This site on the target, a response regulator from Gammaproteobacteria, posed a mixed chemical problem. Acidic side chains lay close beside greasy and aromatic ones, and several backbone groups were open to hydrogen bonding. A binder had to answer charge with charge, cover the nonpolar surface, and still place polar groups where the backbone needed partners. No laboratory measurement stands behind what follows: the structures and the effects on binding were all computed.

Target sequence: MIIERRNTISIKVLIVDDEEIILEEASETLTEEGYECFVAIGVKAAVEIIETTPGISLILTDLRMPGESGADLIKMVEEKFGQDIKFIVMSGHAFPTIETDDIDLDLYPFLRKPLDIENLIEMVDSVLETKE

Starting binder, a 94-residue minibinder and the first parent: GVKIEYRPGGNAALKIENDDLLIKLFAGGEKRVIIQVFDKKNPDIPPNFFKFPKNPKEILKDPKETLKLLEEVAKYMKKEKAEKLLKIAREVLQ

On the target, Asp104 and Asp106 supplied negative charge, and Leu107, Tyr108 and Pro109 formed a largely nonpolar stretch beside them. Phe95, Phe110 and Met123 made a second greasy patch. Glu129 marked an acidic edge, and Arg112 was a basic spot. The binder met this surface mostly with its strands and the loops between them.

## Design 1: p.Arg7Met

Introduced into the parent, p.Arg7Met was predicted to produce a large loss in binding to the target, so the parent stayed. Arg7, on the binder's first strand, had packed on target Leu107 and Tyr108 while its side chain hydrogen-bonded to Tyr108 and to the backbone of Leu107. Met7 kept the packing but lost both hydrogen bonds. Methionine's side chain probably could not replace that polar role.

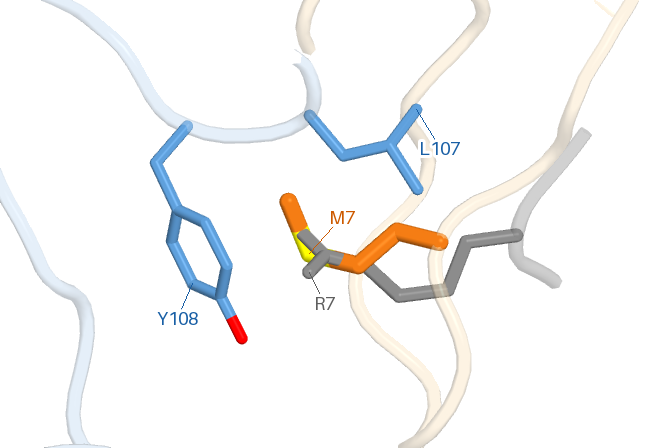
Close-up of p.Arg7Met near target Leu107 and Tyr108, with the old side chain in gray, the new one in orange and the target's residues in blue. These views use one predicted model apiece and draw its polar contacts as dashes; the text follows the consensus of the predictions, so the two can differ.

## Design 2: p.Arg7Phe

Should p.Arg7Phe be made, the model expected recognition of the target to deteriorate; the parent was kept. Phe7 still packed on target Leu107 and Tyr108, but again without arginine's hydrogen bonds. Nearby, binder Lys3 gained a salt bridge with target Asp104, while binder Asn11 lost its bonds to the backbones of Gln83 and Ile85. An aromatic ring offered grease, and the likelier need here was for polarity as well.

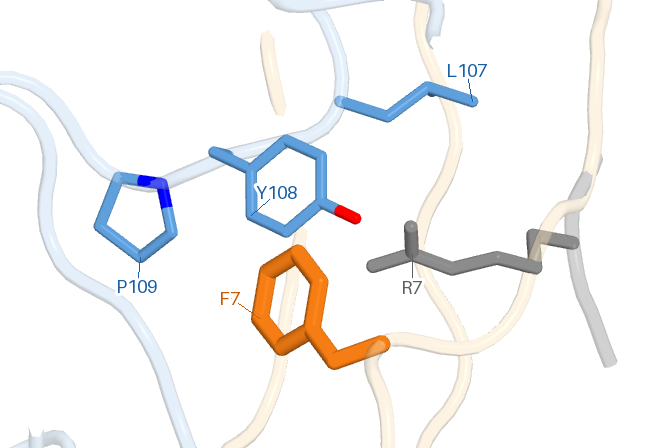
Close-up of p.Arg7Phe near target Leu107, Tyr108 and Pro109, with the old binder laid onto the new pose.

## Design 3: p.Glu5Lys

Predicted engagement of the target by the p.Glu5Lys variant intensified, and the mutation was carried forward. Glu5, on the first strand, had packed on target Leu107 but sat near Asp104, which carries the same negative charge. Lys5 kept the packing and formed a salt bridge with Asp104. Replacing repulsion with attraction is the likely reason.

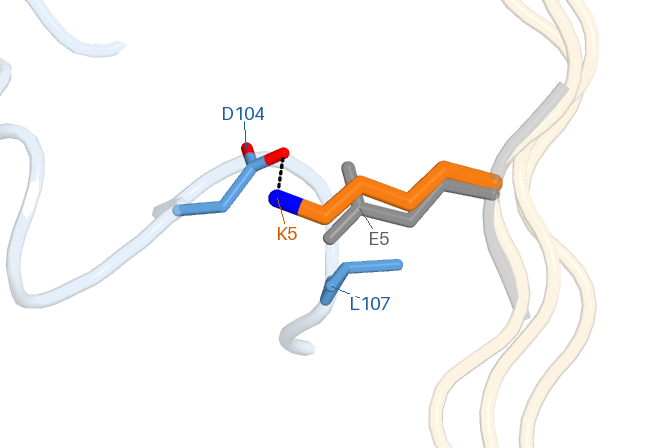
Close-up of p.Glu5Lys near target Asp104 and Leu107.

## Design 4: p.Gly28Phe

Against the target, the p.Gly28Phe form was predicted to perform better than the parent, and it became the new one. Gly28, in a loop, had offered only a backbone hydrogen bond to target Lys86. Phe28 gave up that bond and packed on Lys86, Pro109 and Val127. Glycine has no side chain to cover a surface, so the added nonpolar contact plausibly outweighed the lost bond.

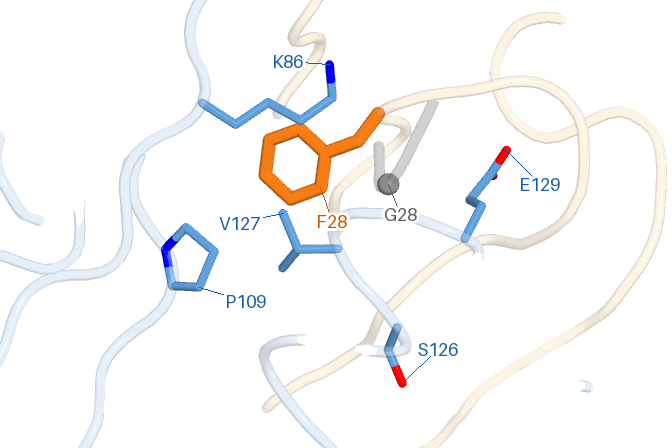
Close-up of p.Gly28Phe near target Lys86, Pro109, Ser126, Val127 and Glu129.

## Design 5: p.Ile45Asp

Looked at p.Ile45Asp next. Predicted call: it reduced binding, and the parent stood. Ile45, in a loop, had made no lasting contact with the target, and Asp45 only came near Arg112 without a firm interaction. Farther away, binder Lys5 lost its salt bridge with target Asp104 as binder Lys3 gained one. These contacts do not clearly explain the loss.

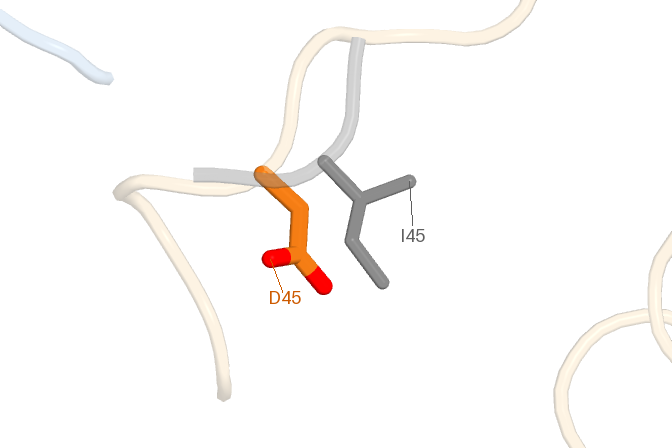
Close-up of p.Ile45Asp, where no target residue is close enough to be drawn.

## Design 6: p.Phe26Ile

One would expect the p.Phe26Ile variant, compared with the parent, to bind the target much more weakly, and it was not kept. Phe26, on the third strand, had packed on target Leu107, Tyr108 and Pro109. Ile26 still reached Tyr108 and Pro109 but no longer Leu107. The smaller, nonaromatic side chain probably covered this greasy stretch less well.

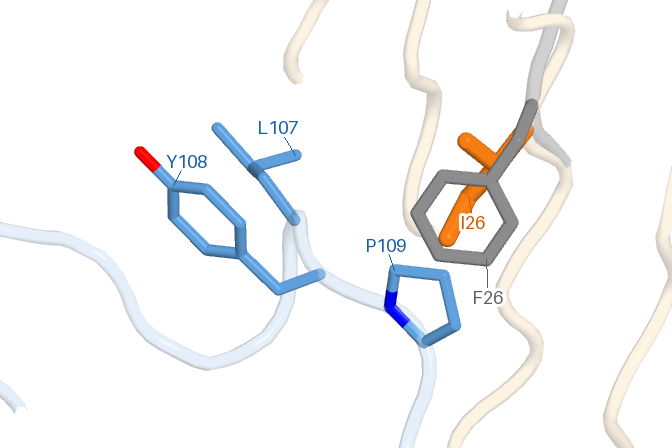
Close-up of p.Phe26Ile near target Leu107, Tyr108 and Pro109.

## Design 7: p.Glu17Arg

Introduced into the parent, p.Glu17Arg was predicted to produce a loss in binding to the target, and the parent remained. Glu17, on the second strand, had sat near target Asp106, a like charge. Arg17 formed a salt bridge with it, yet binder Arg7 lost its packing on target Leu107 and binder Asn11 lost its bonds to the backbones of Gln83 and Ile85. The local charge change looked favorable, so the cause remains unclear.

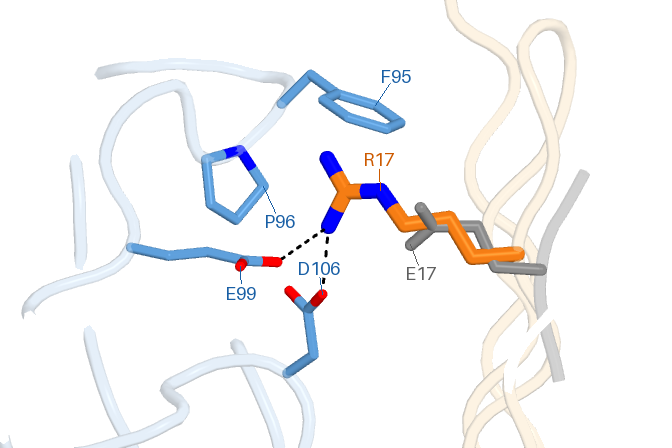
Close-up of p.Glu17Arg near target Phe95, Pro96, Glu99 and Asp106.

## Design 8: p.Phe38Leu

Should p.Phe38Leu be made, predicted recognition of the target would deteriorate, so it was set aside. Phe38, on the fourth strand, had packed on target Phe95 and Phe110. Leu38 held on to Phe95 but lost Phe110. A smaller side chain without a ring was probably a poorer match for two aromatic neighbors.

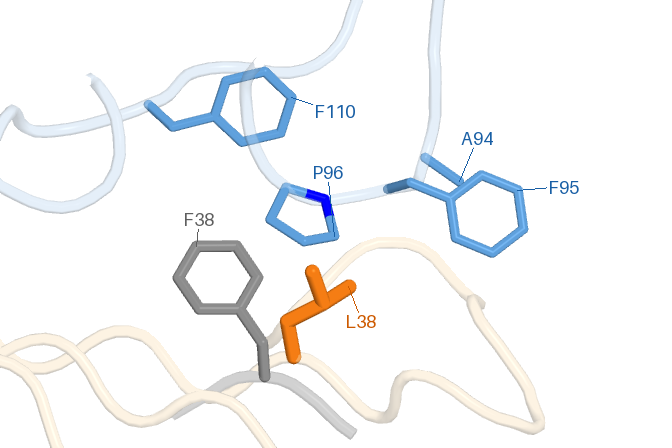
Close-up of p.Phe38Leu near target Ala94, Phe95, Pro96 and Phe110.

## Design 9: p.Lys31Arg

Predicted engagement of the target by the p.Lys31Arg variant persisted essentially unchanged, and the parent was retained. Lys31, in a loop, had packed on target Glu129 and hydrogen-bonded to its backbone. Arg31 kept all of that and added salt bridges with Glu129 and Glu132, while binder Arg32 lost its packing on target Ser126. Both side chains carry a positive charge, which may be why the swap mattered so little.

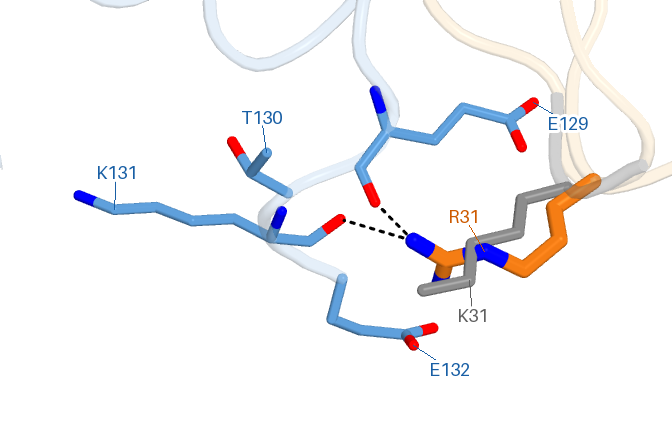
Close-up of p.Lys31Arg near target Glu129, Thr130, Lys131 and Glu132.

## Design 10: p.Phe28Met

Against the target, the p.Phe28Met form was predicted to perform about on a par with the parent, which was kept. Met28 packed on the same target residues as Phe28: Lys86, Pro109 and Val127. The loop's backbone hydrogen bond to Lys86 also returned, while binder Arg32 lost its contacts with target Ser126. Both side chains are large and nonpolar, which probably suits this spot more than a ring does in particular.

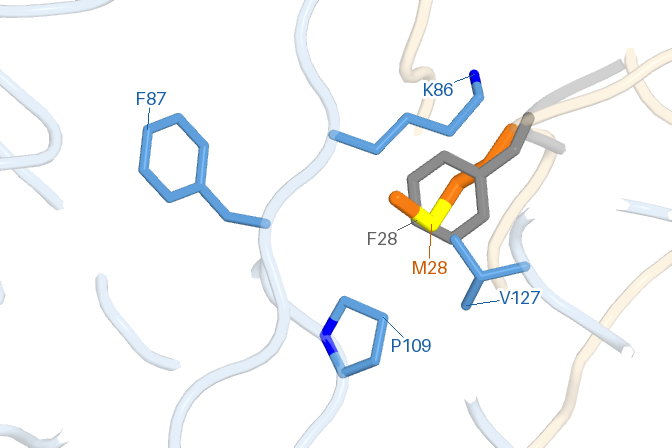
Close-up of p.Phe28Met near target Lys86, Phe87, Pro109 and Val127.

## Design 11: p.Lys40His

Looked at p.Lys40His after that. Predicted call: it reduced binding, leaving the parent in place. Lys40, in a loop, had packed along target Phe95, whereas His40 made only marginal contact with it. Histidine's shorter side chain probably covered less of the ring.

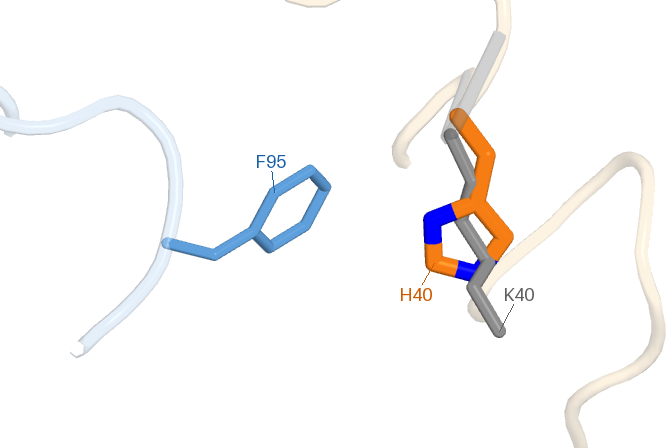
Close-up of p.Lys40His near target Phe95.

## Design 12: p.Phe26Val

One would expect the p.Phe26Val variant, compared with the parent, to bind the target more weakly, and it went no further. Where Phe26 had packed on target Leu107, Tyr108 and Pro109, Val26 kept only Pro109. Binder Phe28 also lost its packing on target Val127. As with isoleucine, the likely cost was lost aromatic bulk, though the predicted penalty was smaller here despite valine's smaller size.

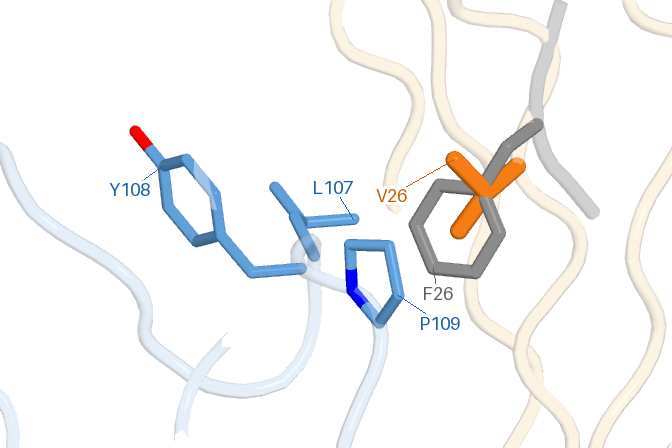
Close-up of p.Phe26Val near target Leu107, Tyr108 and Pro109.

## Design 13: p.Gly10Pro

Introduced into the parent, p.Gly10Pro was predicted to produce a gain in binding to the target, and it was carried forward. Gly10, in a loop, had made no lasting contact. Pro10 packed on target Gln83 and Asp84, with no other contact change noted. The gain probably came from giving a bare position some side-chain surface.

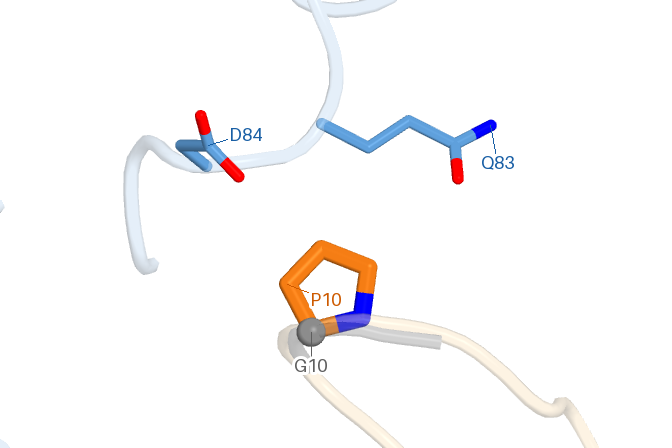
Close-up of p.Gly10Pro near target Gln83 and Asp84.

## Design 14: p.Ala13Leu

Should p.Ala13Leu be made, the model expected recognition of the target to deteriorate; the parent was unchanged. Ala13, on the second strand, had packed on target Leu107, and Leu13 did the same. Around it, however, binder Lys5 lost both its salt bridge with target Asp104 and its packing on Leu107, and binder Arg7 lost its bond to the Leu107 backbone. The bulkier side chain may have crowded these neighbors.

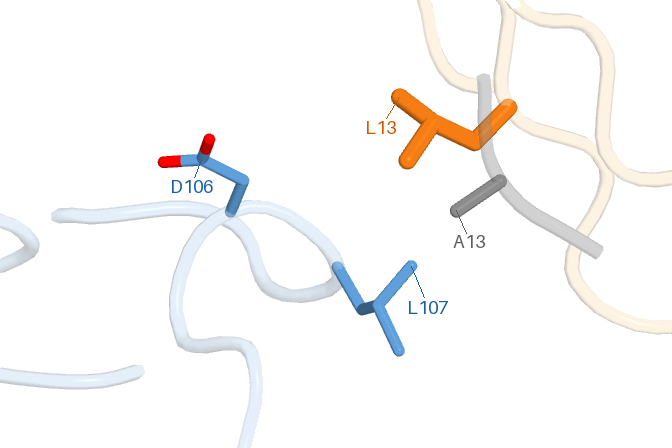
Close-up of p.Ala13Leu near target Asp106 and Leu107.

## Design 15: p.Lys24Leu

Predicted engagement of the target by the p.Lys24Leu variant waned, and the parent held. Lys24, on the third strand, had packed on target Asp106 and hydrogen-bonded to the backbone of Tyr108. Leu24 kept the packing but lost the bond. A nonpolar side chain beside an acidic residue could supply neither charge nor a hydrogen bond, which probably counted against it.

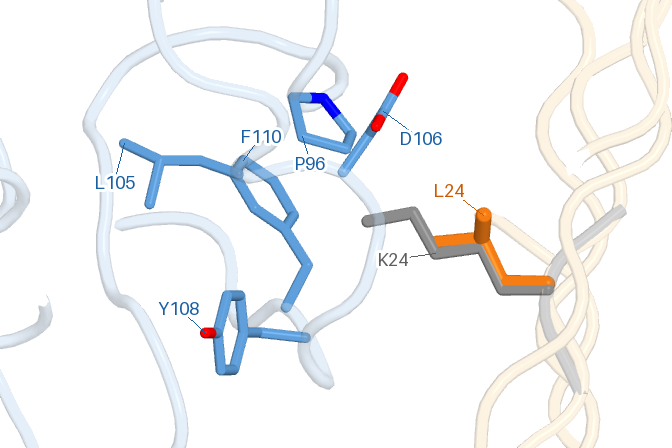
Close-up of p.Lys24Leu near target Pro96, Leu105, Asp106, Tyr108 and Phe110.

## Design 16: p.Phe26Ile, in the newer parent

Against the target, the p.Phe26Ile form, now alongside Pro10, was predicted to perform worse than the parent, which was kept. Ile26 again packed on target Tyr108 and Pro109 but not on Leu107, and binder Phe28 lost its packing on Val127. Reduced coverage of the greasy stretch remains the likely reason, although the predicted loss was less severe than in the earlier parent.

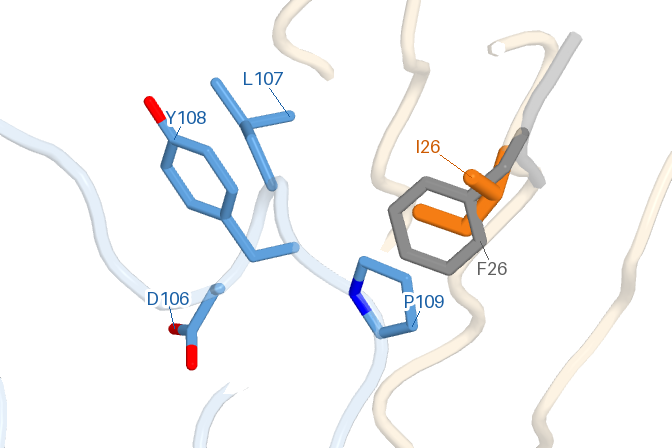
Close-up of p.Phe26Ile in the newer parent, near target Asp106, Leu107, Tyr108 and Pro109.

## Design 17: p.Lys24His

Looked at p.Lys24His as well. Predicted call: it sharply reduced binding, and the parent stayed. His24 packed on target Pro96 and Asp106, but its hydrogen bond shifted from the backbone of Tyr108 to that of Asp106. Binder Asp44 also lost its salt bridge with target Arg112, as it had with Leu24. Histidine is often uncharged, so it was probably a weaker partner than lysine for this acidic spot.

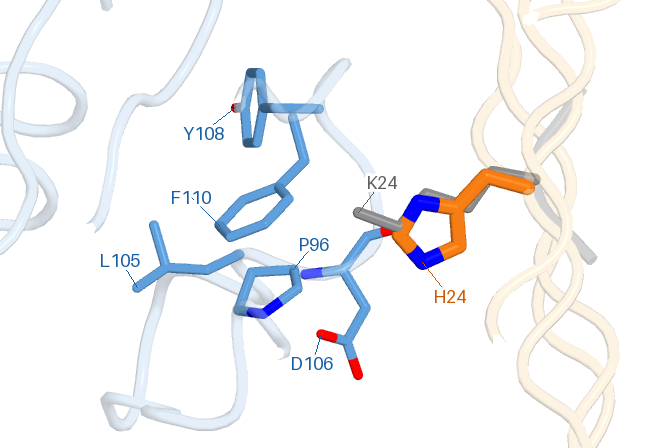
Close-up of p.Lys24His near target Pro96, Leu105, Asp106, Tyr108 and Phe110.

## Design 18: p.Phe38Tyr

One would expect the p.Phe38Tyr variant, compared with the parent, to bind the target more weakly, so it was not adopted. Tyr38 still packed on target Phe95 and Phe110, so the contacts alone do not explain the result. The added hydroxyl may have been unwelcome in a nonpolar, aromatic setting.

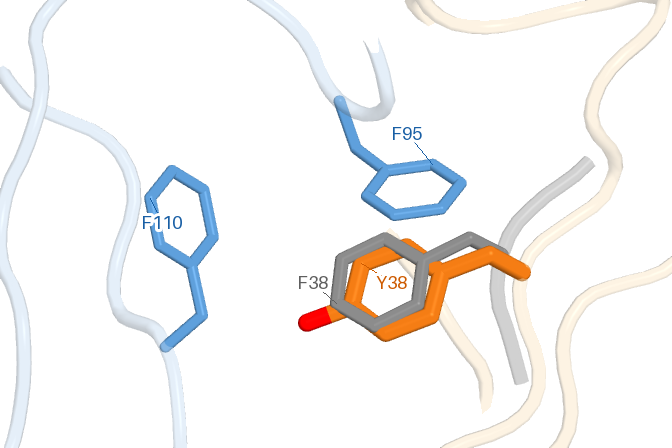
Close-up of p.Phe38Tyr near target Phe95 and Phe110.

## The design that stood at the end

The last parent carried p.Glu5Lys + p.Gly28Phe + p.Gly10Pro. It was predicted to bind far better than the starting design, and each of the three mutations had brought a predicted gain when it was added.

Final binder sequence: GVKIKYRPGPNAALKIENDDLLIKLFAFGEKRVIIQVFDKKNPDIPPNFFKFPKNPKEILKDPKETLKLLEEVAKYMKKEKAEKLLKIAREVLQ

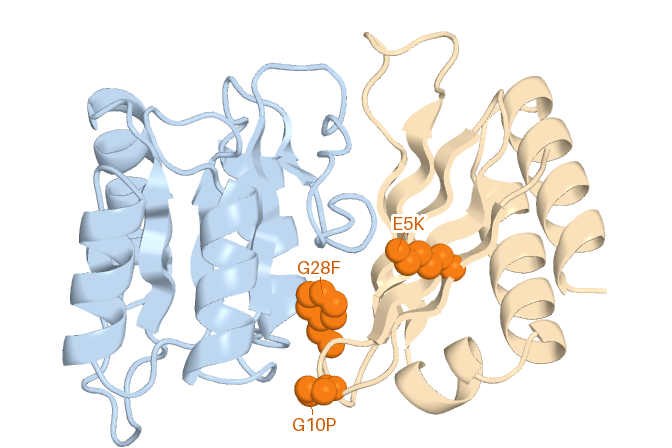
The whole final complex, with the target in pale blue, the binder in pale orange and the side chains that differ from the start as orange spheres.

## What this target wants from a binder

The predictions favor positive charge facing the target's Asp104 and Asp106. Lysine at binder position 5 improved on glutamate, and lysine at 24 outperformed both leucine and histidine. Charge matching was no guarantee, though: arginine at 17 gained a salt bridge and was still predicted to be worse than glutamate.

Position 7 favored arginine, which combined packing with hydrogen bonds; methionine and phenylalanine supplied only the packing. Against the target's Leu107, Tyr108 and Pro109, position 26 favored phenylalanine over isoleucine or valine. Position 38, facing Phe95 and Phe110, also favored phenylalanine, with leucine and tyrosine both weaker.

The loops offered room for gains. Position 28 favored a large nonpolar side chain, with phenylalanine and methionine about equal, and position 10 favored proline over glycine. Position 31 accepted lysine or arginine, while position 40 favored lysine over histidine.

The predictions advise against trading a hydrogen-bonding side chain for a purely greasy one, trimming the aromatic residues, or enlarging Ala13. They also favor leaving Ile45 alone rather than making it aspartate, although the contacts give no clear reason why.